Interviewer: The target is a PIN domain nuclease from Alphaproteobacteria: MAYLLDTNAILFGLIMPDKIKPSIRALIRDPANRVCASVASIYEINFKVALGKLWLPVDFDITAHLVQADTELLSINPFHAAAASRLPLINRDPWDRLIAAQALNERLTLISSDKAIQALGVKTLW

The starting binder is a nanobody, numbered sequentially along its chain: DVQLQASGGGSVQAGGSLRLSCVASQNGIFSYIAGWYRQVPGSQRERVALIHGSFIVYAGSVEGRFTISRDNAKNSIYLQMNNLKPEDSAVYYCRAVRGAVYWGQGTQVTVSS

The two are predicted to dock like this:
């Protein structure tokens, strides 16, 4: 099975793993599964830290922690970027839209608790 | 069909060394994410060593004793295992991720005390 983590799922998995349901945590940790994270989420997290909206420990390297968690890092390509603009406008968050577009184009199930992402027509699990 | 073939397992005394090899049937399979996992009966497979782009990661229990390497020209990855301990006994599997997850069939390592 192939999964894409949204930004909140990444944060919960890295700093608050008890916030993730055990069955979902088992899916993420199973090496038979392909588990991905978007570089859009890396940007969003680092940007929120820079704005003071998110606190992480000094010298926290989100990329290194994702690698250590067996998470594949997905680049954003022009097709992802274009597809994000065509999603329903019910969700206007540019990061959610890029992540949902990646999940659709790459045929990934999005790990997300955000009901507004479900309205974008992407398969979700939480 | 992509096939991964693991080899190099065997029986050794504690403190000994083994070198595992895994060869892929197609070019480029190990060029991004490649690694070694191990499994004892009744447990899940656990990661031993990983190459992910420029990152190399080891399980804490093997760090300093095991070394993963990659030779893209030979479509191969290796695991050099030194100072082996009885708790290192397991079936060792190579794994690659390139658009999909690929597994080798495993090679048995048995370390006697």
């Amino acid at each position: 099975m192939a999964y894409l983590l949204d930004t909140n799922a990444i944060l919960f998995g890295l700093i608050m793993p008890d916030k993730i349901k055990p069955s979902i945590r088992a899916l993420i940790r199973d090496p038979a599964n392909r588990v991905c994270a978007s570089v859009a989420s890396i940007y969003e997290i680092n940007f929120k830290v820079a704005l003071g909206k998110l606190w992480l420990p000094v010298d926290f390297d989100i990329t290194a922690h994702l690698v250590q968690a067996d998470t594949e890092l997905l680049s954003i390509n022009p097709f992802h970027a274009a597809a994000a603009s065509r999603l329903p406008l019910i969700n206007r968050d540019p990061w959610d839209r890029l992540i949902a577009a990646q999940a659709l184009n790459e045929r990934l199930t999005l790990i997300s608790s955000d009901k507004a992402i479900q309205a974008l027509g992407v398969k979700t699990l939480w | 069909d992509v096939q991964l073939q693991a080899s190099g397992g065997g029986s050794v005394q504690a403190g000994g060394s083994l070198r595992l090899s895994c060869v892929a049937s197609q070019n480029g399979i190990f060029s991004y994410i490649a690694g070694w996992y191990r499994q004892v009966p009744g447990s899940q497979r656990e990661r031993v060593a990983l190459i992910h782009g420029s990152f190399i990661v080891y399980a804490g229990s093997v760090e300093g004793r095991f070394t993963i390497s990659r030779d893209n020209a030979k479509n191969s990855i290796y695991l050099q295992m030194n100072n082996l301990k009885p708790e290192d006994s397991a079936v060792y599997y190579c794994r690659a991720v390139r658009g999909a997850v690929y597994w080798g069939q495993g090679t048995q390592v048995t370390v006697s005390s």

Where do they meet?

Designer: The target site spans a helix (Thr63, Ala64, Val67, Gln68), strands (Arg34, Glu72, Leu73, Leu74) and loops (Pro31 to Asn33, Asp70, Thr71). Every structure and outcome here is computed, and no binding has been measured.

Interviewer: True or false: R95Y, in CDR3, would cost the binder some binding.

Designer: True, the predicted loss is large. The binder's Arg95 hydrogen-bonds to the backbone of target Pro31, and tyrosine leaves no reliable binding arrangement. A rigid ring probably cannot mimic that long, flexible donor.

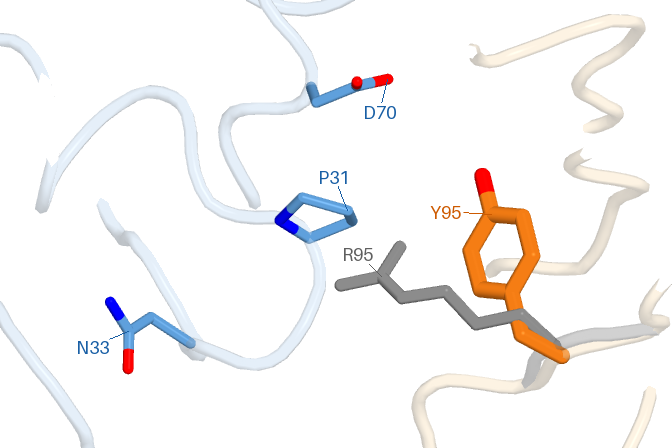
R95Y overlaid on the earlier pose near target Pro31, Asn33 and Asp70, with the old side chain gray, the new orange and the target blue. Dashes in these pictures mark polar contacts in a single prediction; the discussion ignores those that don't recur across predictions.

Interviewer: Is the F55Y candidate, changed in CDR2, predicted to bind better?

Designer: Yes, and it becomes the working design. Both rings rest against target Thr63, Ala64 and Val67. The added hydroxyl may suit a partly exposed spot, though no new contact explains the gain.

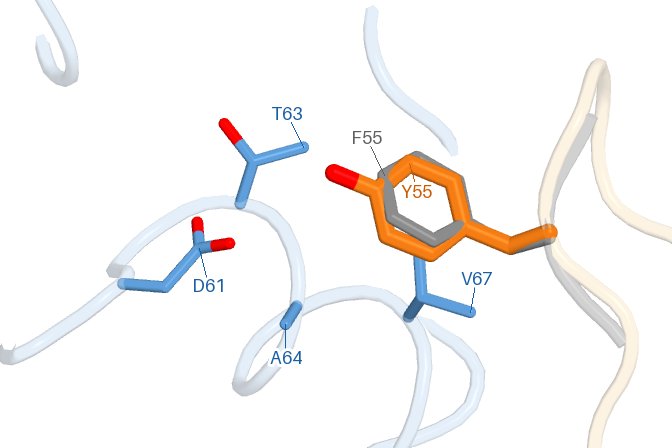
F55Y beside target Asp61, Thr63, Ala64 and Val67.

Interviewer: Could I33L/Y55M give a tighter hold?

Designer: No, a far looser one is predicted, with no dependable placement. The binder's Ile33, in CDR1, lies against target Glu72, and its Tyr55 covers the helix. Altered branching or the missing ring could be responsible.

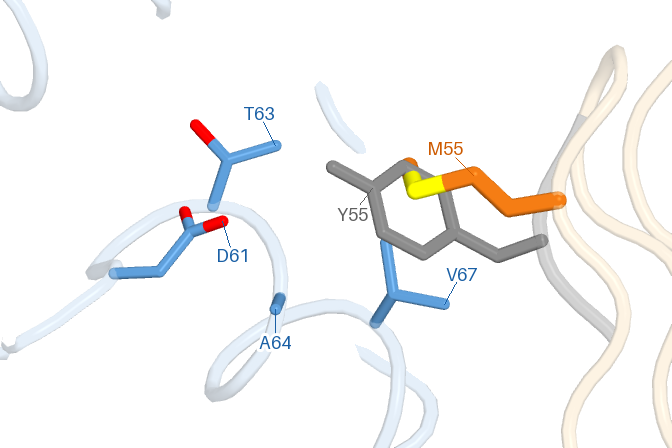
Y55M beside target Asp61, Thr63, Ala64 and Val67.

Interviewer: My colleague thinks I33L/G99L binds more poorly than the working design. Does it?

Designer: Yes, much more poorly in the prediction, again without a convincing complex. The binder's Gly99, in CDR3, hydrogen-bonds through its backbone to target Arg34, and leucine may restrict that backbone. I33L is common to both paired losses but never appears alone, so blame stays uncertain.

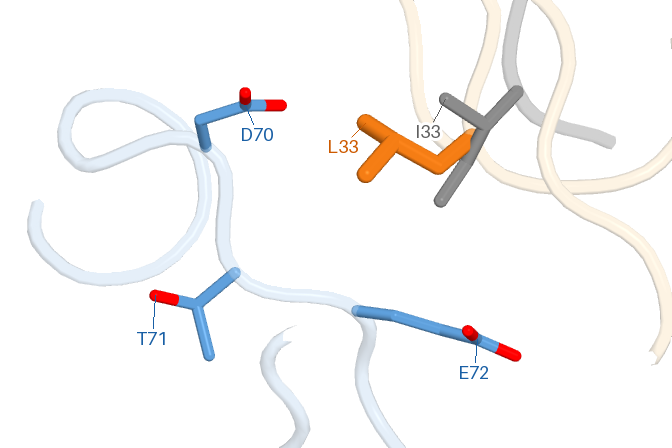
I33L beside target Asp70, Thr71 and Glu72.

Interviewer: After I33V, does the binder attach better?

Designer: Yes, it is predicted to, and we keep it. Valine only grazes target Glu72, while the binder's His52 trades packing against Glu72 for a hydrogen bond to the backbone of target Leu73. That neighbouring adjustment may supply the gain.

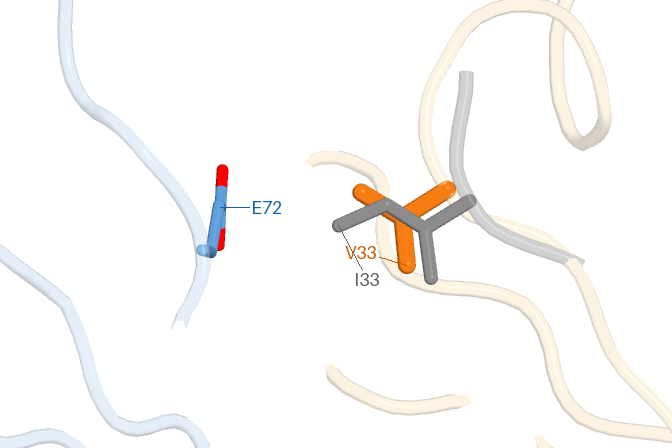
I33V beside target Glu72.

Interviewer: Is it correct that L50Y/Y55L outperforms the working design?

Designer: Incorrect; it is modelled as far weaker and finds no trustworthy position. The binder's Leu50, in CDR2, just brushes target Val67 and Asp70. Tyrosine might crowd that space, or removing the binder's ring at 55 might weaken its grip on the helix.

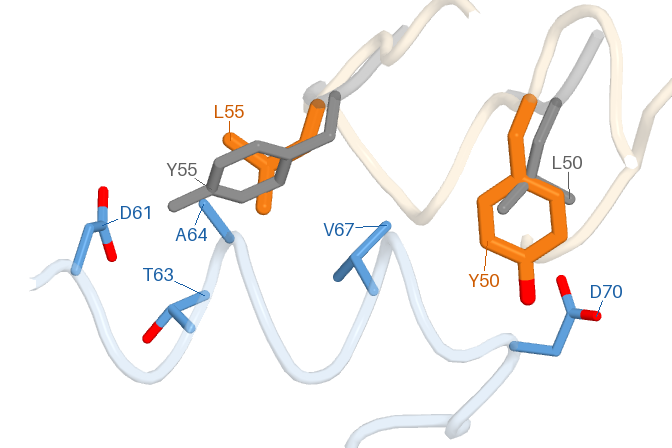
L50Y/Y55L beside target Asp61, Thr63, Ala64, Val67 and Asp70.

Interviewer: True or false: R95D would cost binding.

Designer: True, heavily, according to the prediction, and no credible complex forms. The binder's Arg95 now hydrogen-bonds to the backbone of target Pro31 and Asn33. Aspartate is short and cannot donate to backbone carbonyls, so it probably misses what arginine supplies, as tyrosine seems to.

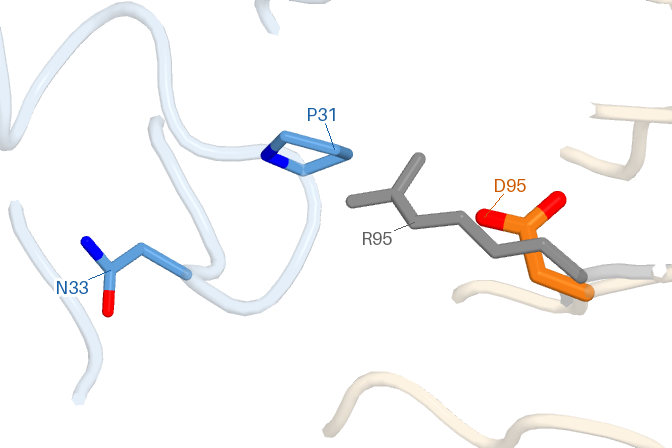
R95D overlaid on the earlier pose near target Pro31 and Asn33.

Interviewer: Is the F30L/V33F candidate predicted to bind better?

Designer: Yes, and both replacements stay. Binder position 30 makes no lasting target contact either way, but Phe33 spreads across target Asp70, Thr71 and Glu72. The binder's Tyr32 gains a hydrogen bond to Glu72, His52 packs against Glu72 again, and Val57 reaches target Val67. The broad ring is the likelier cause, although F30L could contribute indirectly.

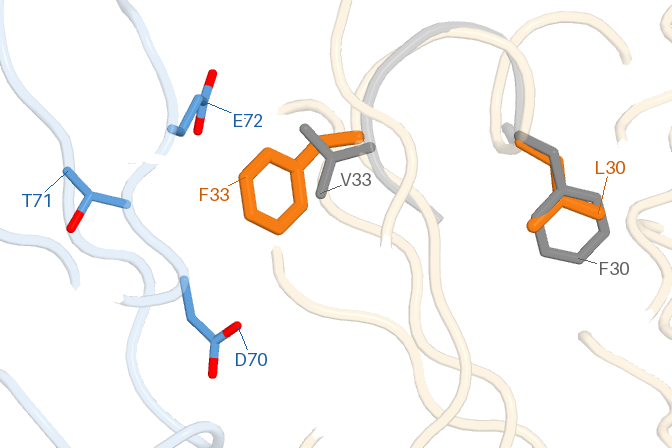
F30L/V33F with target Asp70, Thr71 and Glu72.

Interviewer: Could F33S/V57I tighten the hold?

Designer: No, the computed hold is much looser. The binder's Ile57, in CDR2, keeps valine's contacts with target Val67 and Gln68, but Ser33 loses steady contact. Binder Tyr32 loses its hydrogen bond to target Glu72, and His52 lets go of Glu72 and the Leu73 backbone. This suggests the ring supports its neighbours, though V57I may share the blame.

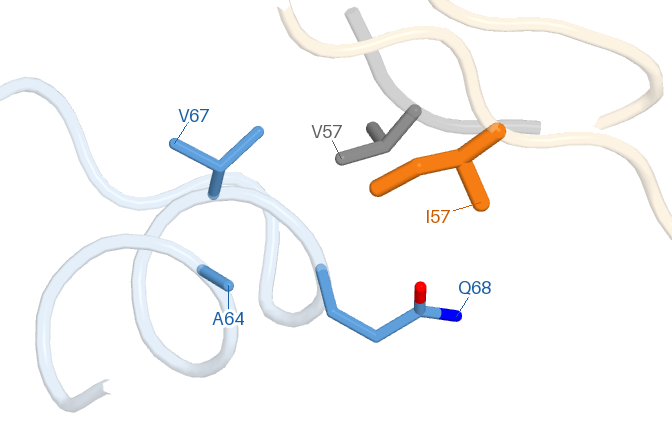
V57I beside target Ala64, Val67 and Gln68.

Interviewer: My colleague expects Y32K, in CDR1, to bind more poorly. Do you agree?

Designer: Yes, it is predicted to be weaker. Lysine forms a salt bridge with target Glu72, but gives up tyrosine's packing there and its hydrogen bond to the Leu73 backbone. The binder's framework Arg47 shifts toward target Gln68, losing its salt bridge with Asp70, and Tyr55 leaves target Val67. The new charge pair apparently cannot repay those losses.

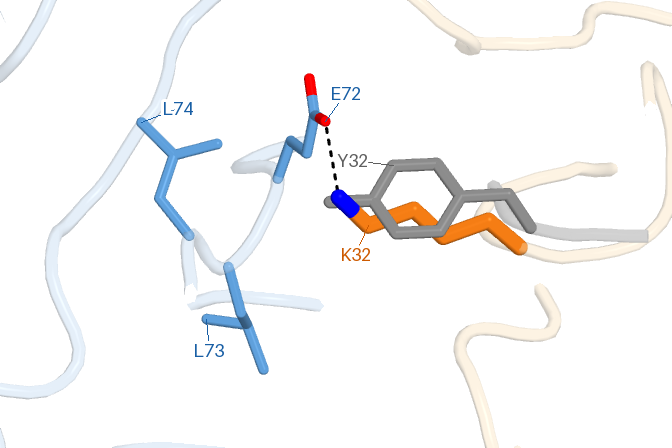
Y32K beside target Glu72, Leu73 and Leu74.

Interviewer: With H52N, in CDR2, does the binder attach better?

Designer: No, far less well in the model. Histidine nestles against target Val67, Glu72 and Leu73 and bonds to the Leu73 backbone. Asparagine keeps Val67 but bonds to the Thr71 backbone instead, and the binder's Tyr32, Phe33 and Tyr55 all lose contacts. The site seems to need a ring as well as a hydrogen bond.

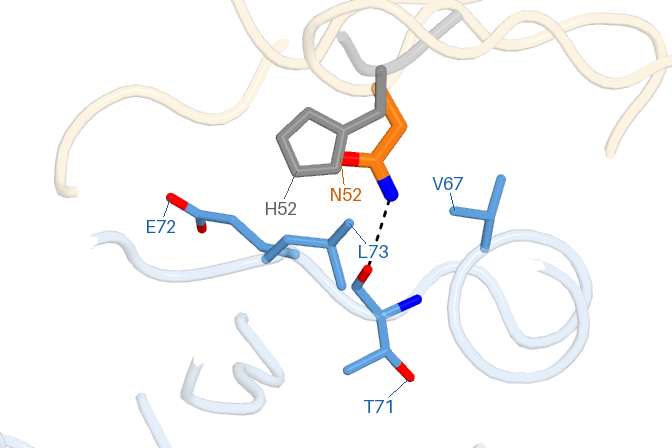
H52N beside target Val67, Thr71, Glu72 and Leu73.

Interviewer: Is it correct that V97I, in CDR3, outperforms the working design?

Designer: Incorrect; it is predicted to fall far short. Both side chains touch target Arg34, but binder His52 loses its packing with target Glu72, and binder Val57 with target Val67. The extra carbon may nudge the binder aside, though these contacts hardly explain so large a drop.

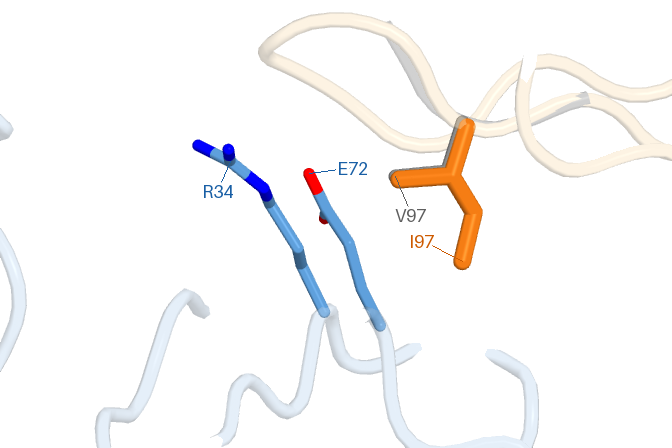
V97I beside target Arg34 and Glu72.

Interviewer: True or false: Y55E would cost binding.

Designer: True, a loss is predicted. Glutamate still touches target Thr63 and Val67, but loses Ala64 and brings negative charge close to target Asp61. Repulsion and reduced coverage of the helix probably both count.

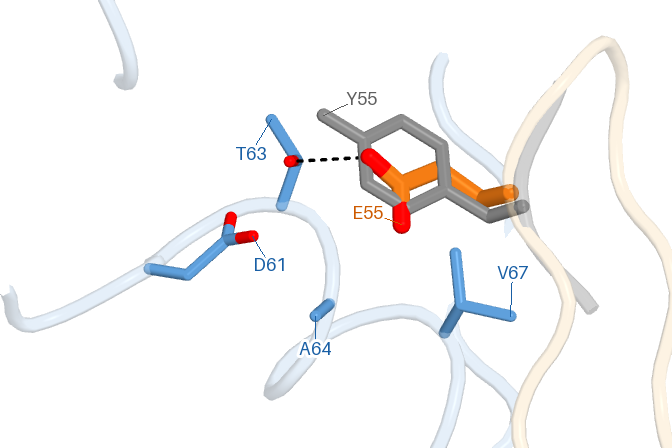
Y55E beside target Asp61, Thr63, Ala64 and Val67.

Interviewer: Is the V101I candidate, changed in CDR3, predicted to bind better?

Designer: No, worse. Isoleucine extends valine's contact with target Arg34 to Ala32 and Asn33, and binder Leu50 gains packing with target Asp70. However, binder Arg95 loses its hydrogen bond to the Asn33 backbone, which may matter more.

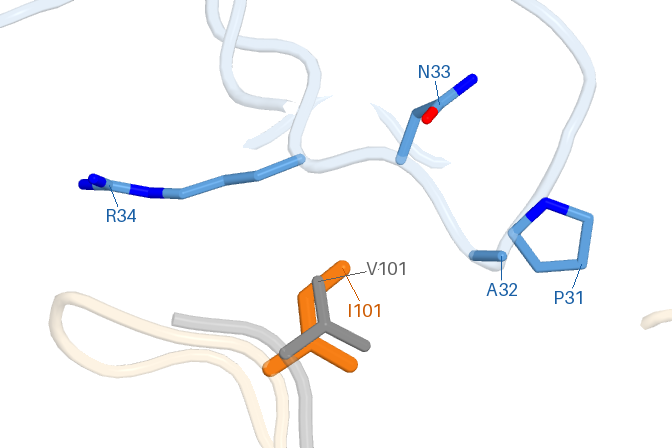
V101I beside target Pro31, Ala32, Asn33 and Arg34.

Interviewer: Could G53L/Y58I, both in CDR2, give a tighter hold?

Designer: Yes, a tighter hold is predicted, and both carry forward. The binder's Leu53 meets target Leu73, where glycine has no steady contact, while Ile58 gives up tyrosine's faint touch on target Gln68. Pairing the hydrophobic leucines plausibly helps, but neither replacement appears alone.

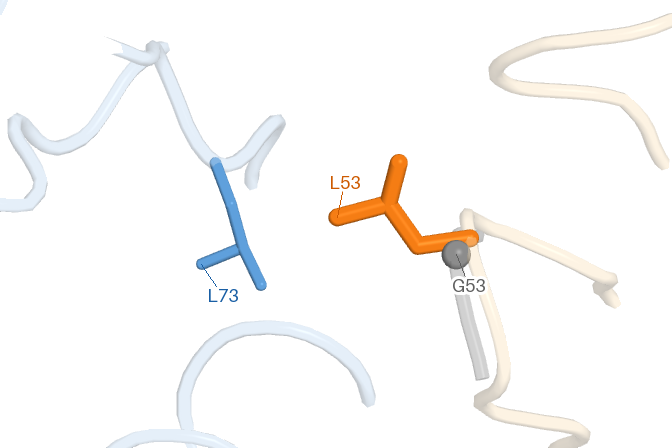
G53L beside target Leu73.

Interviewer: My colleague thinks V101F binds more poorly than the working design. Is that so?

Designer: Yes, the computed loss is large, and the binder has no reliable placement. Its Val101 fits against target Arg34. With isoleucine already unfavorable, the bigger ring suggests there is little room to spare.

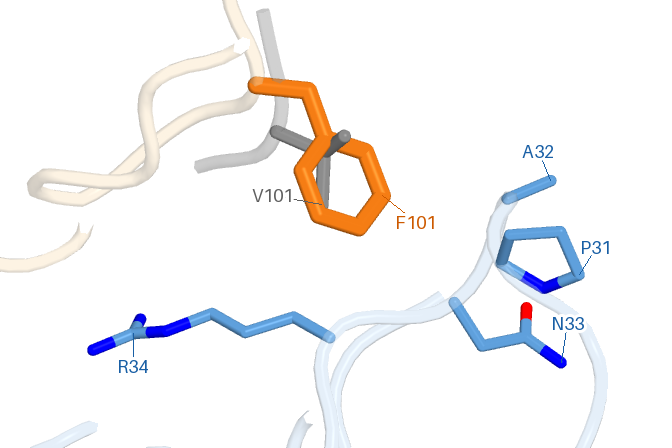
V101F beside target Pro31, Ala32, Asn33 and Arg34.

Interviewer: Which design comes out best overall?

Designer: The one carrying F30L/I33F/G53L/F55Y/Y58I relative to the start, with a confidently modelled interface and far better predicted binding: DVQLQASGGGSVQAGGSLRLSCVASQNGILSYFAGWYRQVPGSQRERVALIHLSYIVIAGSVEGRFTISRDNAKNSIYLQMNNLKPEDSAVYYCRAVRGAVYWGQGTQVTVSS

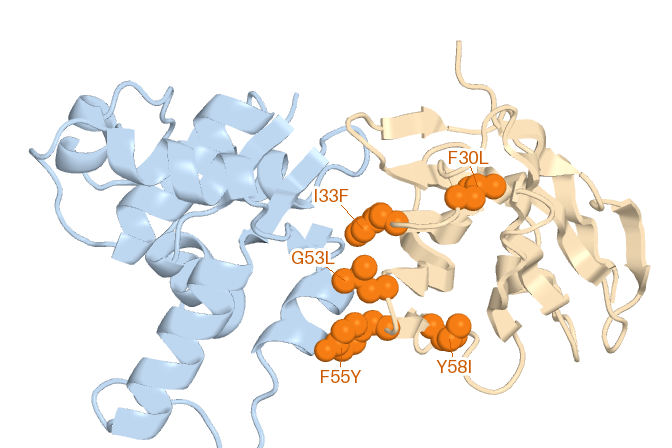
The final complex, with the target pale blue, the binder pale orange and side chains differing from the start as orange spheres.

Interviewer: What does this target want from a binder?

Designer: The predictions favor rings around target Asp70 to Leu73: the binder's Phe33 for packing, and Tyr32 and His52 for packing plus hydrogen bonds. They favor Tyr55 on the target helix, with Val57 alongside, and probably a hydrophobic side chain at binder position 53 against target Leu73.

Around target Pro31 to Arg34, they favor the binder's long donor Arg95, compact valines at 97 and 101, and, less certainly, Gly99. In the framework, Tyr37 and Trp103 rest against target Pro31, while Arg47 pairs with target Asp70.

They disfavor replacing binder Arg95, enlarging those CDR3 valines, placing negative charge near target Asp61, and exchanging the interface rings for polar or charged chains. An added contact appears worthwhile only when the surrounding ones survive.